Mutations in a minibinder against a DUF6362 protein

The target is a DUF6362 domain-containing protein from Gammaproteobacteria, or possibly one domain of it. The site combines helices bearing charged and hydrophobic side chains with loops rich in proline and aromatic residues.

Target sequence: MAKWTAEQVAQRFEECVTTLRKLPGERSLGYASYWPEIRYEPRELARQEPGPLRLKATPEQVTRMEETLSWISWVNRGERRLIWLRAYRTPWRAISRETGFPKTSAQRYWEGALLKIARRLAEEQVSA

Starting binder, 64 residues forming two helices: SKEIYRPIKRAFAIVKASFDELKSAVESGEIPASPENQAMDAAMLLEQLNHLGIAIRLYEREQQ

Structure prediction before any mutation:
């Protein structure tokens, strides 16, 4: 029975970001004000002229990405925030500034979120 | 191919649910609408939606 560690869960989220970036997506830039003006339907997001479908990601990488994303529903919004910030390799100093948590608190909360996922994965392996 | 299309569509739905939850919390006042508190979360989720959405669109165009 494979045992998931917090480190392994964190590495899967980093891998997830890498796989996402192997998909098409040339115009993704961080803009300051996304809230009421953001369109997120696939048609609204992909207005460019179609090119040939060229994916650098393998089917296995896409499957692992989707599996990793399915874990997000097991943790709350604040926990998801920390998981993604670290998956994007945001330094702890920047996370502390953005969240208002002291660094040690943010690290503890982040590790706790990863362990919650790891426990759920271990439980599902036993139940299967 | 079809093998990756369905996982990408499911991935999009998952990320969209996270984004919609964040948006709803801001609109309801549960979370302050401060740009500095929300901009990093929104930017990450929008990047994810952009990649997934364009991939879906390209696949669907190739099926026509």
């Amino acid at each position: 029975m494979a045992k998931w560690t917090a480190e392994q869960v964190a590495q899967r989220f980093e891998e997830c970001v890498t796989t996402l970036r192997k998909l098409p997506g040339e115009r993704s830039l961080g803009y300051a004000s996304y809230w009421p003006e953001i369109r997120y339907e696939p048609r609204e997001l992909a207005r460019q002229e179609p090119g040939p479908l060229r994916l650098k990601a393998t089917p296995e990488q896409v499957t692992r990405m989707e599996e990793t994303l399915s874990w997000i529903s097991w943790v709350n919004r604040g926990e998801r925030r920390l998981i993604w910030l670290r998956a994007y390799r945001t330094p702890w100093r920047a996370i502390s500034r953005e969240t208002g948590f002291p660094k040690t608190s943010a690290q503890r909360y982040w590790e706790g979120a990863l362990l919650k996922i790891a426990r759920r994965l271990a439980e599902e392996q036993v139940s299967a | 191919s079809k093998e990756i299309y369905r996982p990408i569509k499911r991935a999009f739905a998952i990320v969209k649910a996270s984004f919609d939850e964040l948006k709803s919390a801001v609109e309801s006042g549960e979370i302050p609408a401060s740009p500095e508190n929300q901009a990093m979360d929104a930017a990450m989720l929008l990047e994810q939606l952009n990649h997934l959405g364009i991939a879906i669109r390209l696949y669907e165009r190739e099926q026509q």

All structures, and all verdicts on whether binding rises, falls or holds, are computed rather than measured. Each mutant is built on the best design so far, called the parent, which is replaced only when a mutant outranks it. Residues belong to the binder unless marked as the target's.

For the F19I and R57L mutant, what is the direction of any change in binding?

Result: No directional change is predicted. Ile19 lies against target Tyr40 as phenylalanine did, suggesting that a ring is unnecessary there. Arg57 rested on target Ala46, whereas leucine only grazes target Pro42 and Ala46.

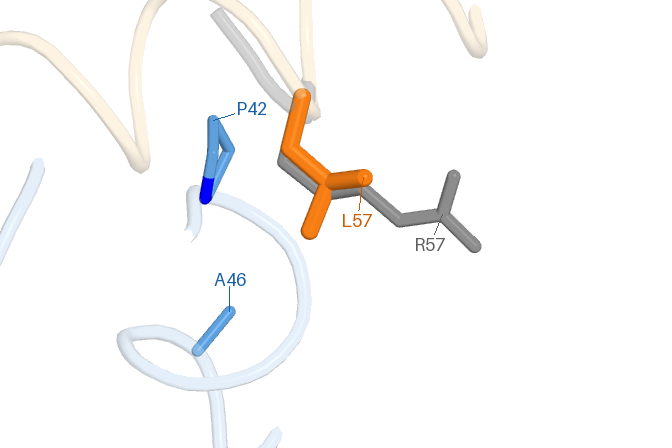
R57L near target Pro42 and Ala46, with the old side chain gray, the new one orange and target residues blue. Here and below, any dashes link polar atoms that lie close in one sampled model; the text follows the consensus of the predictions, so the two can differ.

How do N37H and L49P alter the interaction with the target?

Result: The predicted interaction is greatly diminished, with no reliable bound arrangement. Asn37 only brushed target Arg81 and Glu98, while Leu49 leaned on target Tyr40. Proline probably disrupts the second helix, though neither mutation is tested alone.

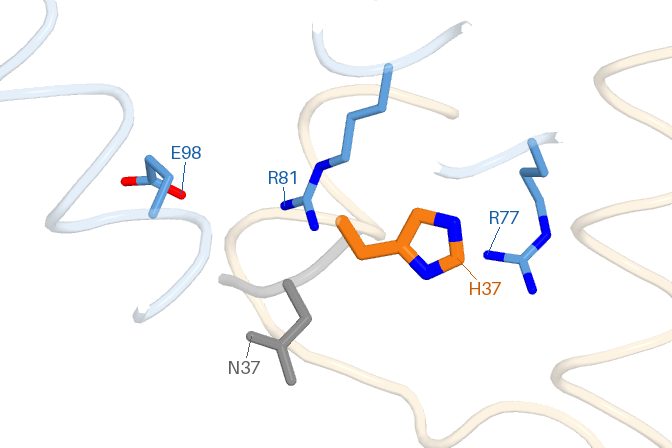
N37H laid onto the parent's pose, near target Arg77, Arg81 and Glu98.

True or false: I14L with A25E would cost the binder some binding?

Result: True; the predicted loss is large, and the binder's placement becomes uncertain. In the first helix, Ile14 sat against target Leu69 and Ser70, and Ala25 skimmed target Arg77. Either altered branching or added bulk and charge could be responsible.

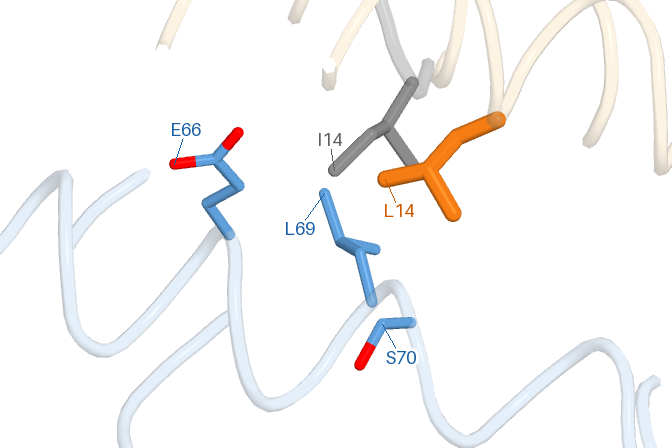
I14L near target Glu66, Leu69 and Ser70.

Does R10H improve or worsen binding?

Result: It sharply worsens predicted binding, leaving no dependable model of the complex. Arg10 formed a salt bridge with target Glu66. Histidine is shorter and mostly uncharged, so this parent may rely on that pairing.

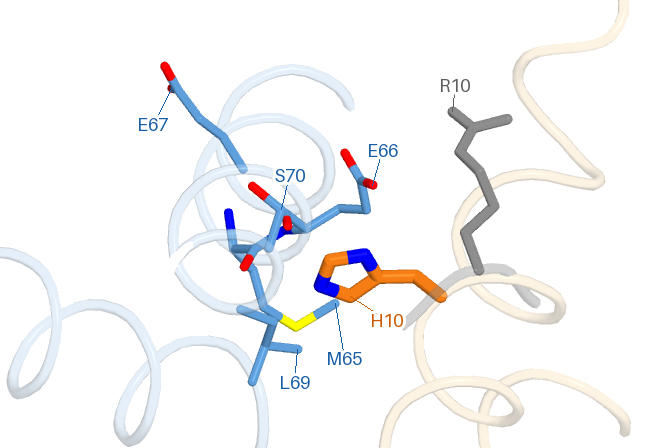
R10H laid onto the parent's pose, near target Met65, Glu66 and Leu69.

What happens to binding with I54T?

Result: It is predicted to improve, and this mutant becomes the parent. In the second helix, threonine keeps isoleucine's contacts with target Pro24 and Gly25 but leaves target Leu45 and Ala46. Some packing is lost elsewhere, while Glu47 gains a hydrogen bond to target Tyr88 and Arg57 a salt bridge to target Glu26. A smaller, more polar side chain may let the helix settle better against this loop.

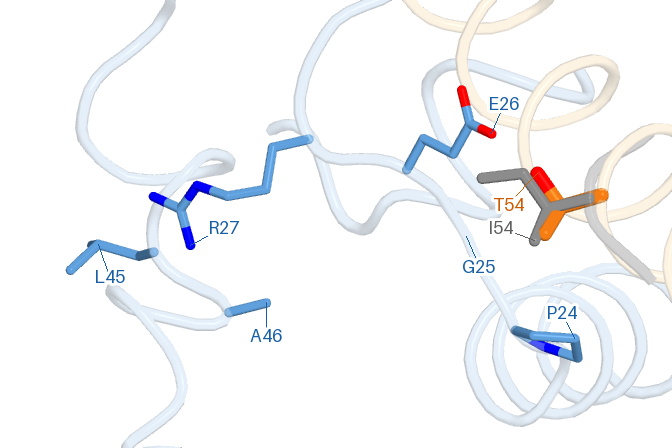
I54T near target Pro24, Gly25, Leu45 and Ala46.

Following E3W and R10H, how does the binder compare with the parent?

Result: It is predicted to bind comparably. Trp3 meets target Pro59 as glutamate did, and His10 replaces the salt bridge to target Glu66 with a hydrogen bond. That bridge is therefore not always needed; Thr54 or Trp3 may cushion a mutation that was costly earlier.

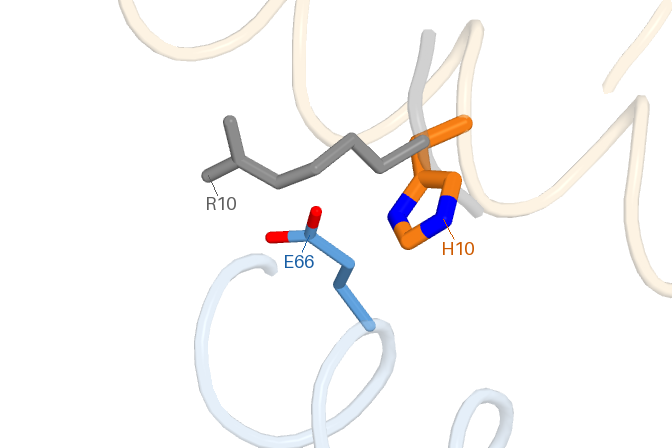
R10H beside target Glu66.

For the A39S and L46I mutant, which way, if any, does binding move?

Result: Predicted binding stays about level. Neither alanine nor serine at 39 makes steady contact. Position 46 trades target Tyr31 for target Pro36, apparently a fair exchange of hydrophobic surfaces.

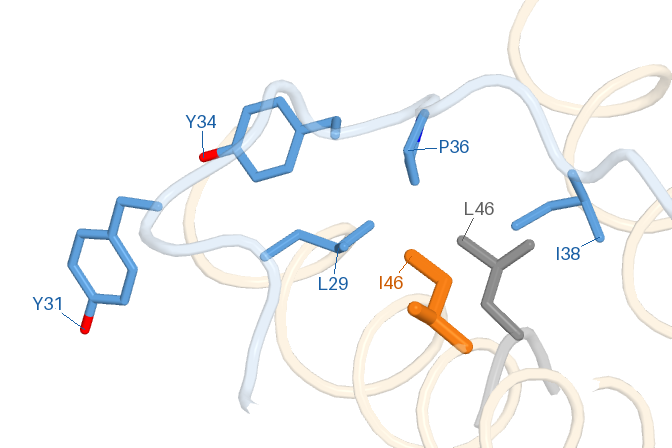
L46I near target Tyr31, Pro36 and Ile38.

How do P7K and K23S alter the interaction?

Result: The modelled interaction is enhanced, and both mutations carry forward. Pro7 touched target Val62 and Glu66; lysine lies along target Thr63 and Glu66, hydrogen-bonding to the threonine. Lys23 rested on target Trp35, whereas serine just grazes target Ile38. The binder shifts, bringing Leu46 against target Tyr40. The new hydrogen bond and removal of a helical proline may help, but K23S could also contribute.

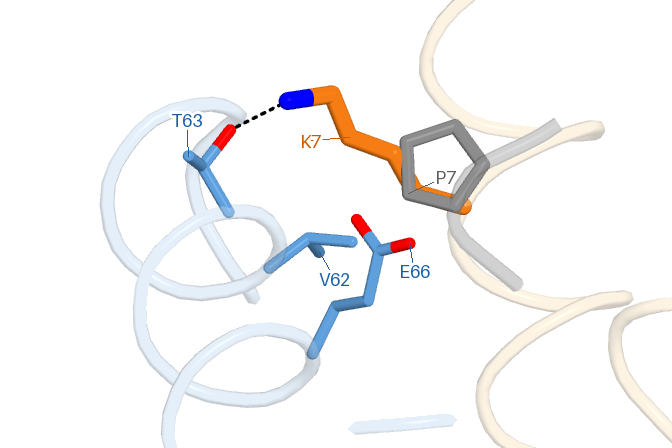
P7K near target Val62, Thr63 and Glu66.

True or false: L22F with A42R would cost some binding?

Result: True, predicted binding falls. Leu22 and Ala42 lightly touched target Arg77 and Ile38 respectively, and neither replacement holds a steady contact. Phe12 and Phe19 also lose contacts along target Ile38 to Tyr40, suggesting that the added bulk unsettles the fit against this loop.

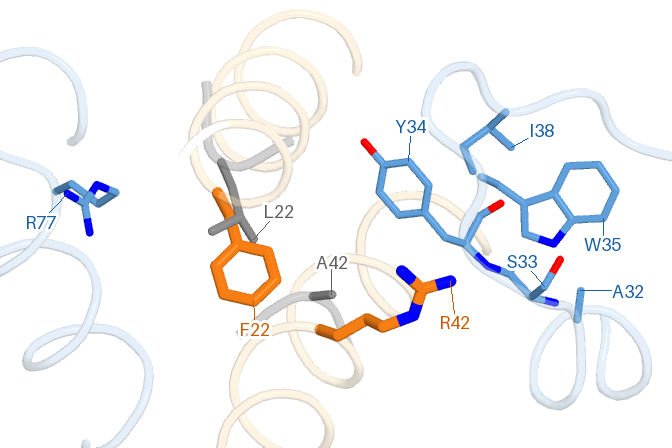
A42R and L22F with target Trp35, Ile38 and Arg77.

Do E36G and D41E improve or worsen binding?

Result: Neither; the prediction looks neutral. Position 36 hardly reaches target Glu98 either way. Glu41 still lies against target Arg81, but the salt bridge moves from there to target Arg77, so either acid seems to suit this basic patch.

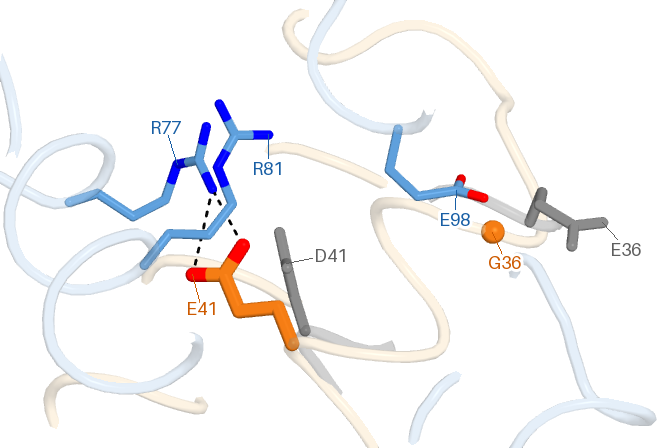
D41E and E36G with target Arg77, Arg81 and Glu98.

What happens to binding with A42E and E47D?

Result: It is predicted to weaken. Asp47 preserves the salt bridge to target Arg21 and the hydrogen bond to target Tyr88. Position 42 now brushes target Tyr34 and Trp35 instead of target Ile38, and Phe12 and Phe19 lose the same contacts as in the A42R mutant. This hints that 42 should stay small, although neither mutant isolates it.

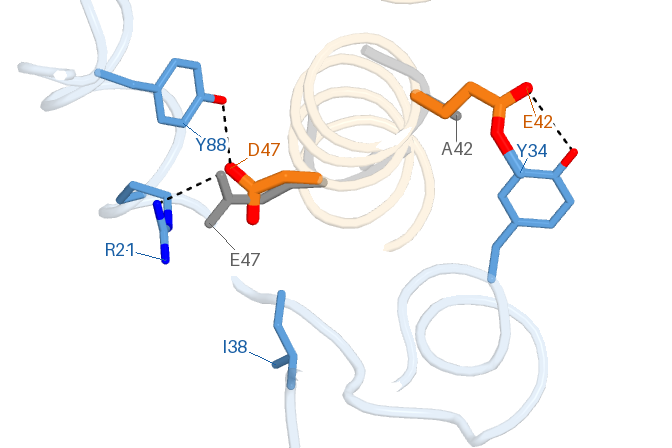
E47D and A42E with target Arg21, Tyr34, Ile38 and Tyr88.

Following A33G and N50D, how does the binder compare with the parent?

Result: Computed binding is comparable. Loop position 33 has no lasting contact before or after. Asp50 keeps the hydrogen bond to the backbone of target Glu26 and swaps contact with target Leu29 for a salt bridge to target Arg43, without evident net benefit.

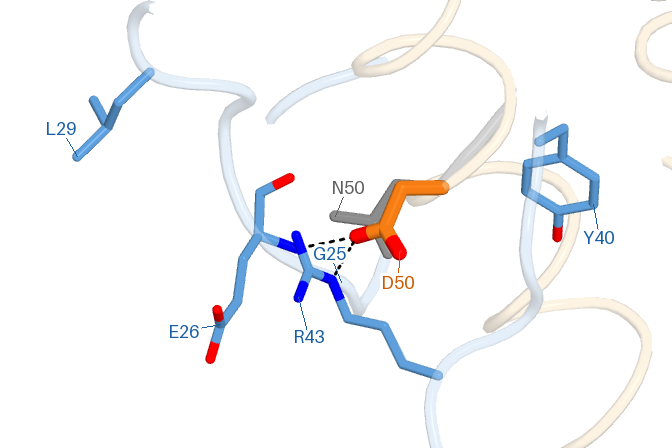
N50D near target Glu26, Leu29 and Arg43.

For the I31D and N37L mutant, what is the direction of any change in binding?

Result: Upward; predicted binding improves, making this the parent. In the loop, Ile31 merely leaned on target Arg77, whereas aspartate forms salt bridges with target Arg77 and Arg81. Leu37 settles against target Arg81, Glu98 and Thr99, a surface asparagine scarcely reached. Charge pairing and fuller packing may both contribute.

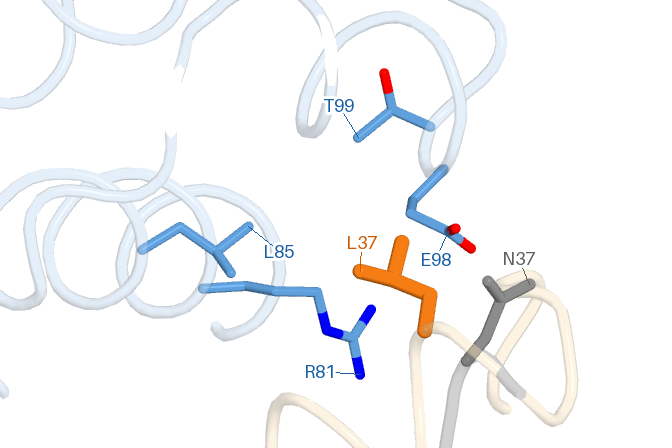
N37L near target Arg81, Glu98 and Thr99.

How do Q48D and T54M alter the interaction?

Result: The computed interaction is severely diminished, and the binder cannot be placed reliably. Gln48 fitted against target Leu20 and Trp84 and hydrogen-bonded to target Tyr88. Aspartate may fall short and bury a charge, while methionine may crowd target Pro24 and Gly25, where threonine sat. Either could explain the loss.

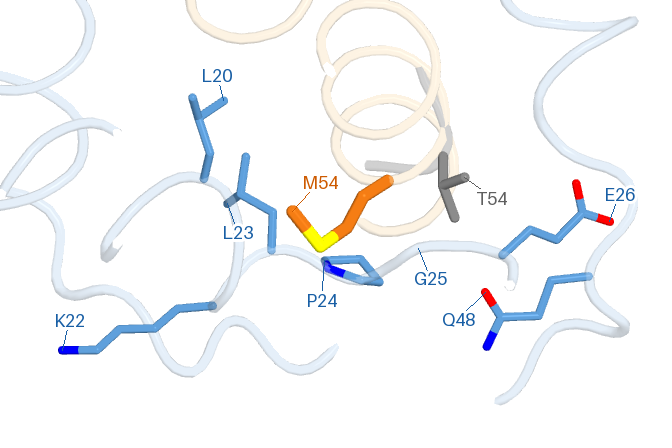
T54M laid onto the parent's pose, near target Pro24, Gly25 and Glu26.

True or false: I4R with E62I would cost some binding?

Result: False; predicted binding is retained. Arg4 keeps contact with target Pro59 and Val62 and adds a hydrogen bond to the backbone of target Ala57. Ile62 stays against target Leu53 but loses glutamate's hydrogen bond to its backbone. The effects may be small or may cancel.

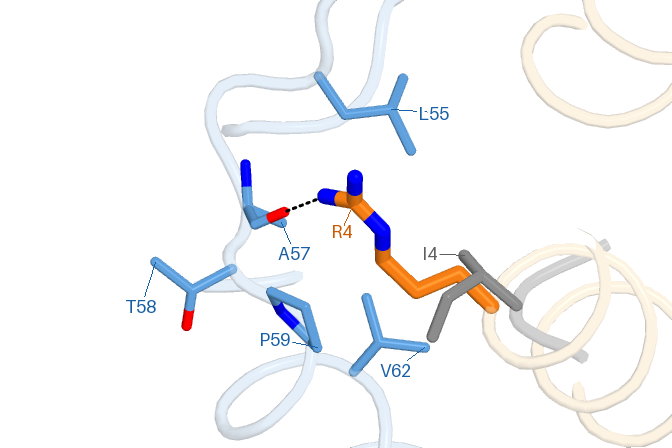
I4R near target Ala57, Pro59 and Val62.

Does N50E improve or worsen binding?

Result: Neither, by prediction. Glutamate still touches target Glu26 but gives up the hydrogen bond to its backbone and the contact with target Gly25, so both appear dispensable.

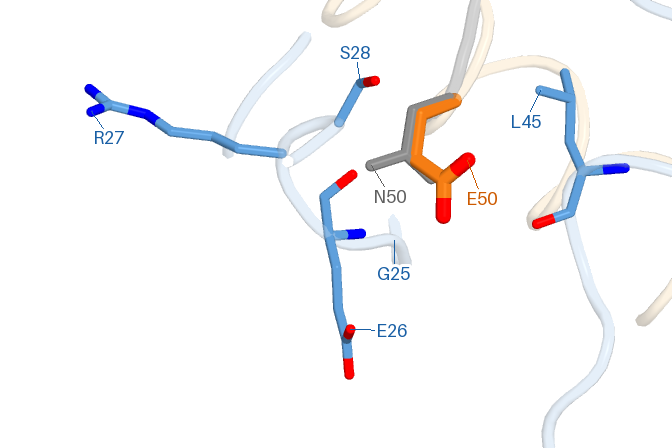
N50E near target Gly25 and Glu26.

The best design overall carries P7K, K23S, I31D, N37L and I54T. It is predicted to bind far better than the start, with a confidently modelled interface.

Final sequence: SKEIYRKIKRAFAIVKASFDELSSAVESGEDPASPELQAMDAAMLLEQLNHLGTAIRLYEREQQ

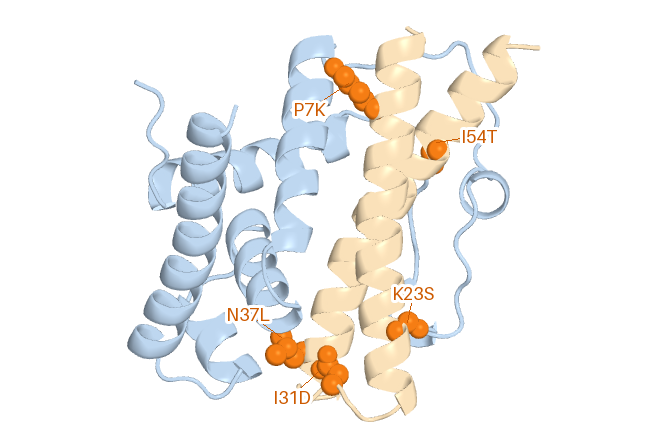
The final complex, with the target pale blue, the binder pale orange and side chains that differ from the start as orange spheres.

The predictions favor a second helix that presents Met44 and Gln48 to target Trp84 and Tyr88, an acid at 47 to target Arg21, and a compact threonine at 54 to target Pro24 and Gly25. His51 hydrogen-bonds to nearby target backbone and Leu52 adds hydrophobic packing, though these two and Met44 were never varied. On the first helix, the favored set is Lys7 and Arg10 by target Glu66, with Ile14 against target Leu69. Around target Arg77 and Arg81, it is acids at 31 and 41 with leucine at 37.

Positions 4, 50 and 62 appear tolerant. The predictions discourage proline at 49, large charged residues at 42, and the pairs I14L with A25E and Q48D with T54M, though all these warnings come from double mutants. Histidine at 10 is a risk that depends on the rest of the binder.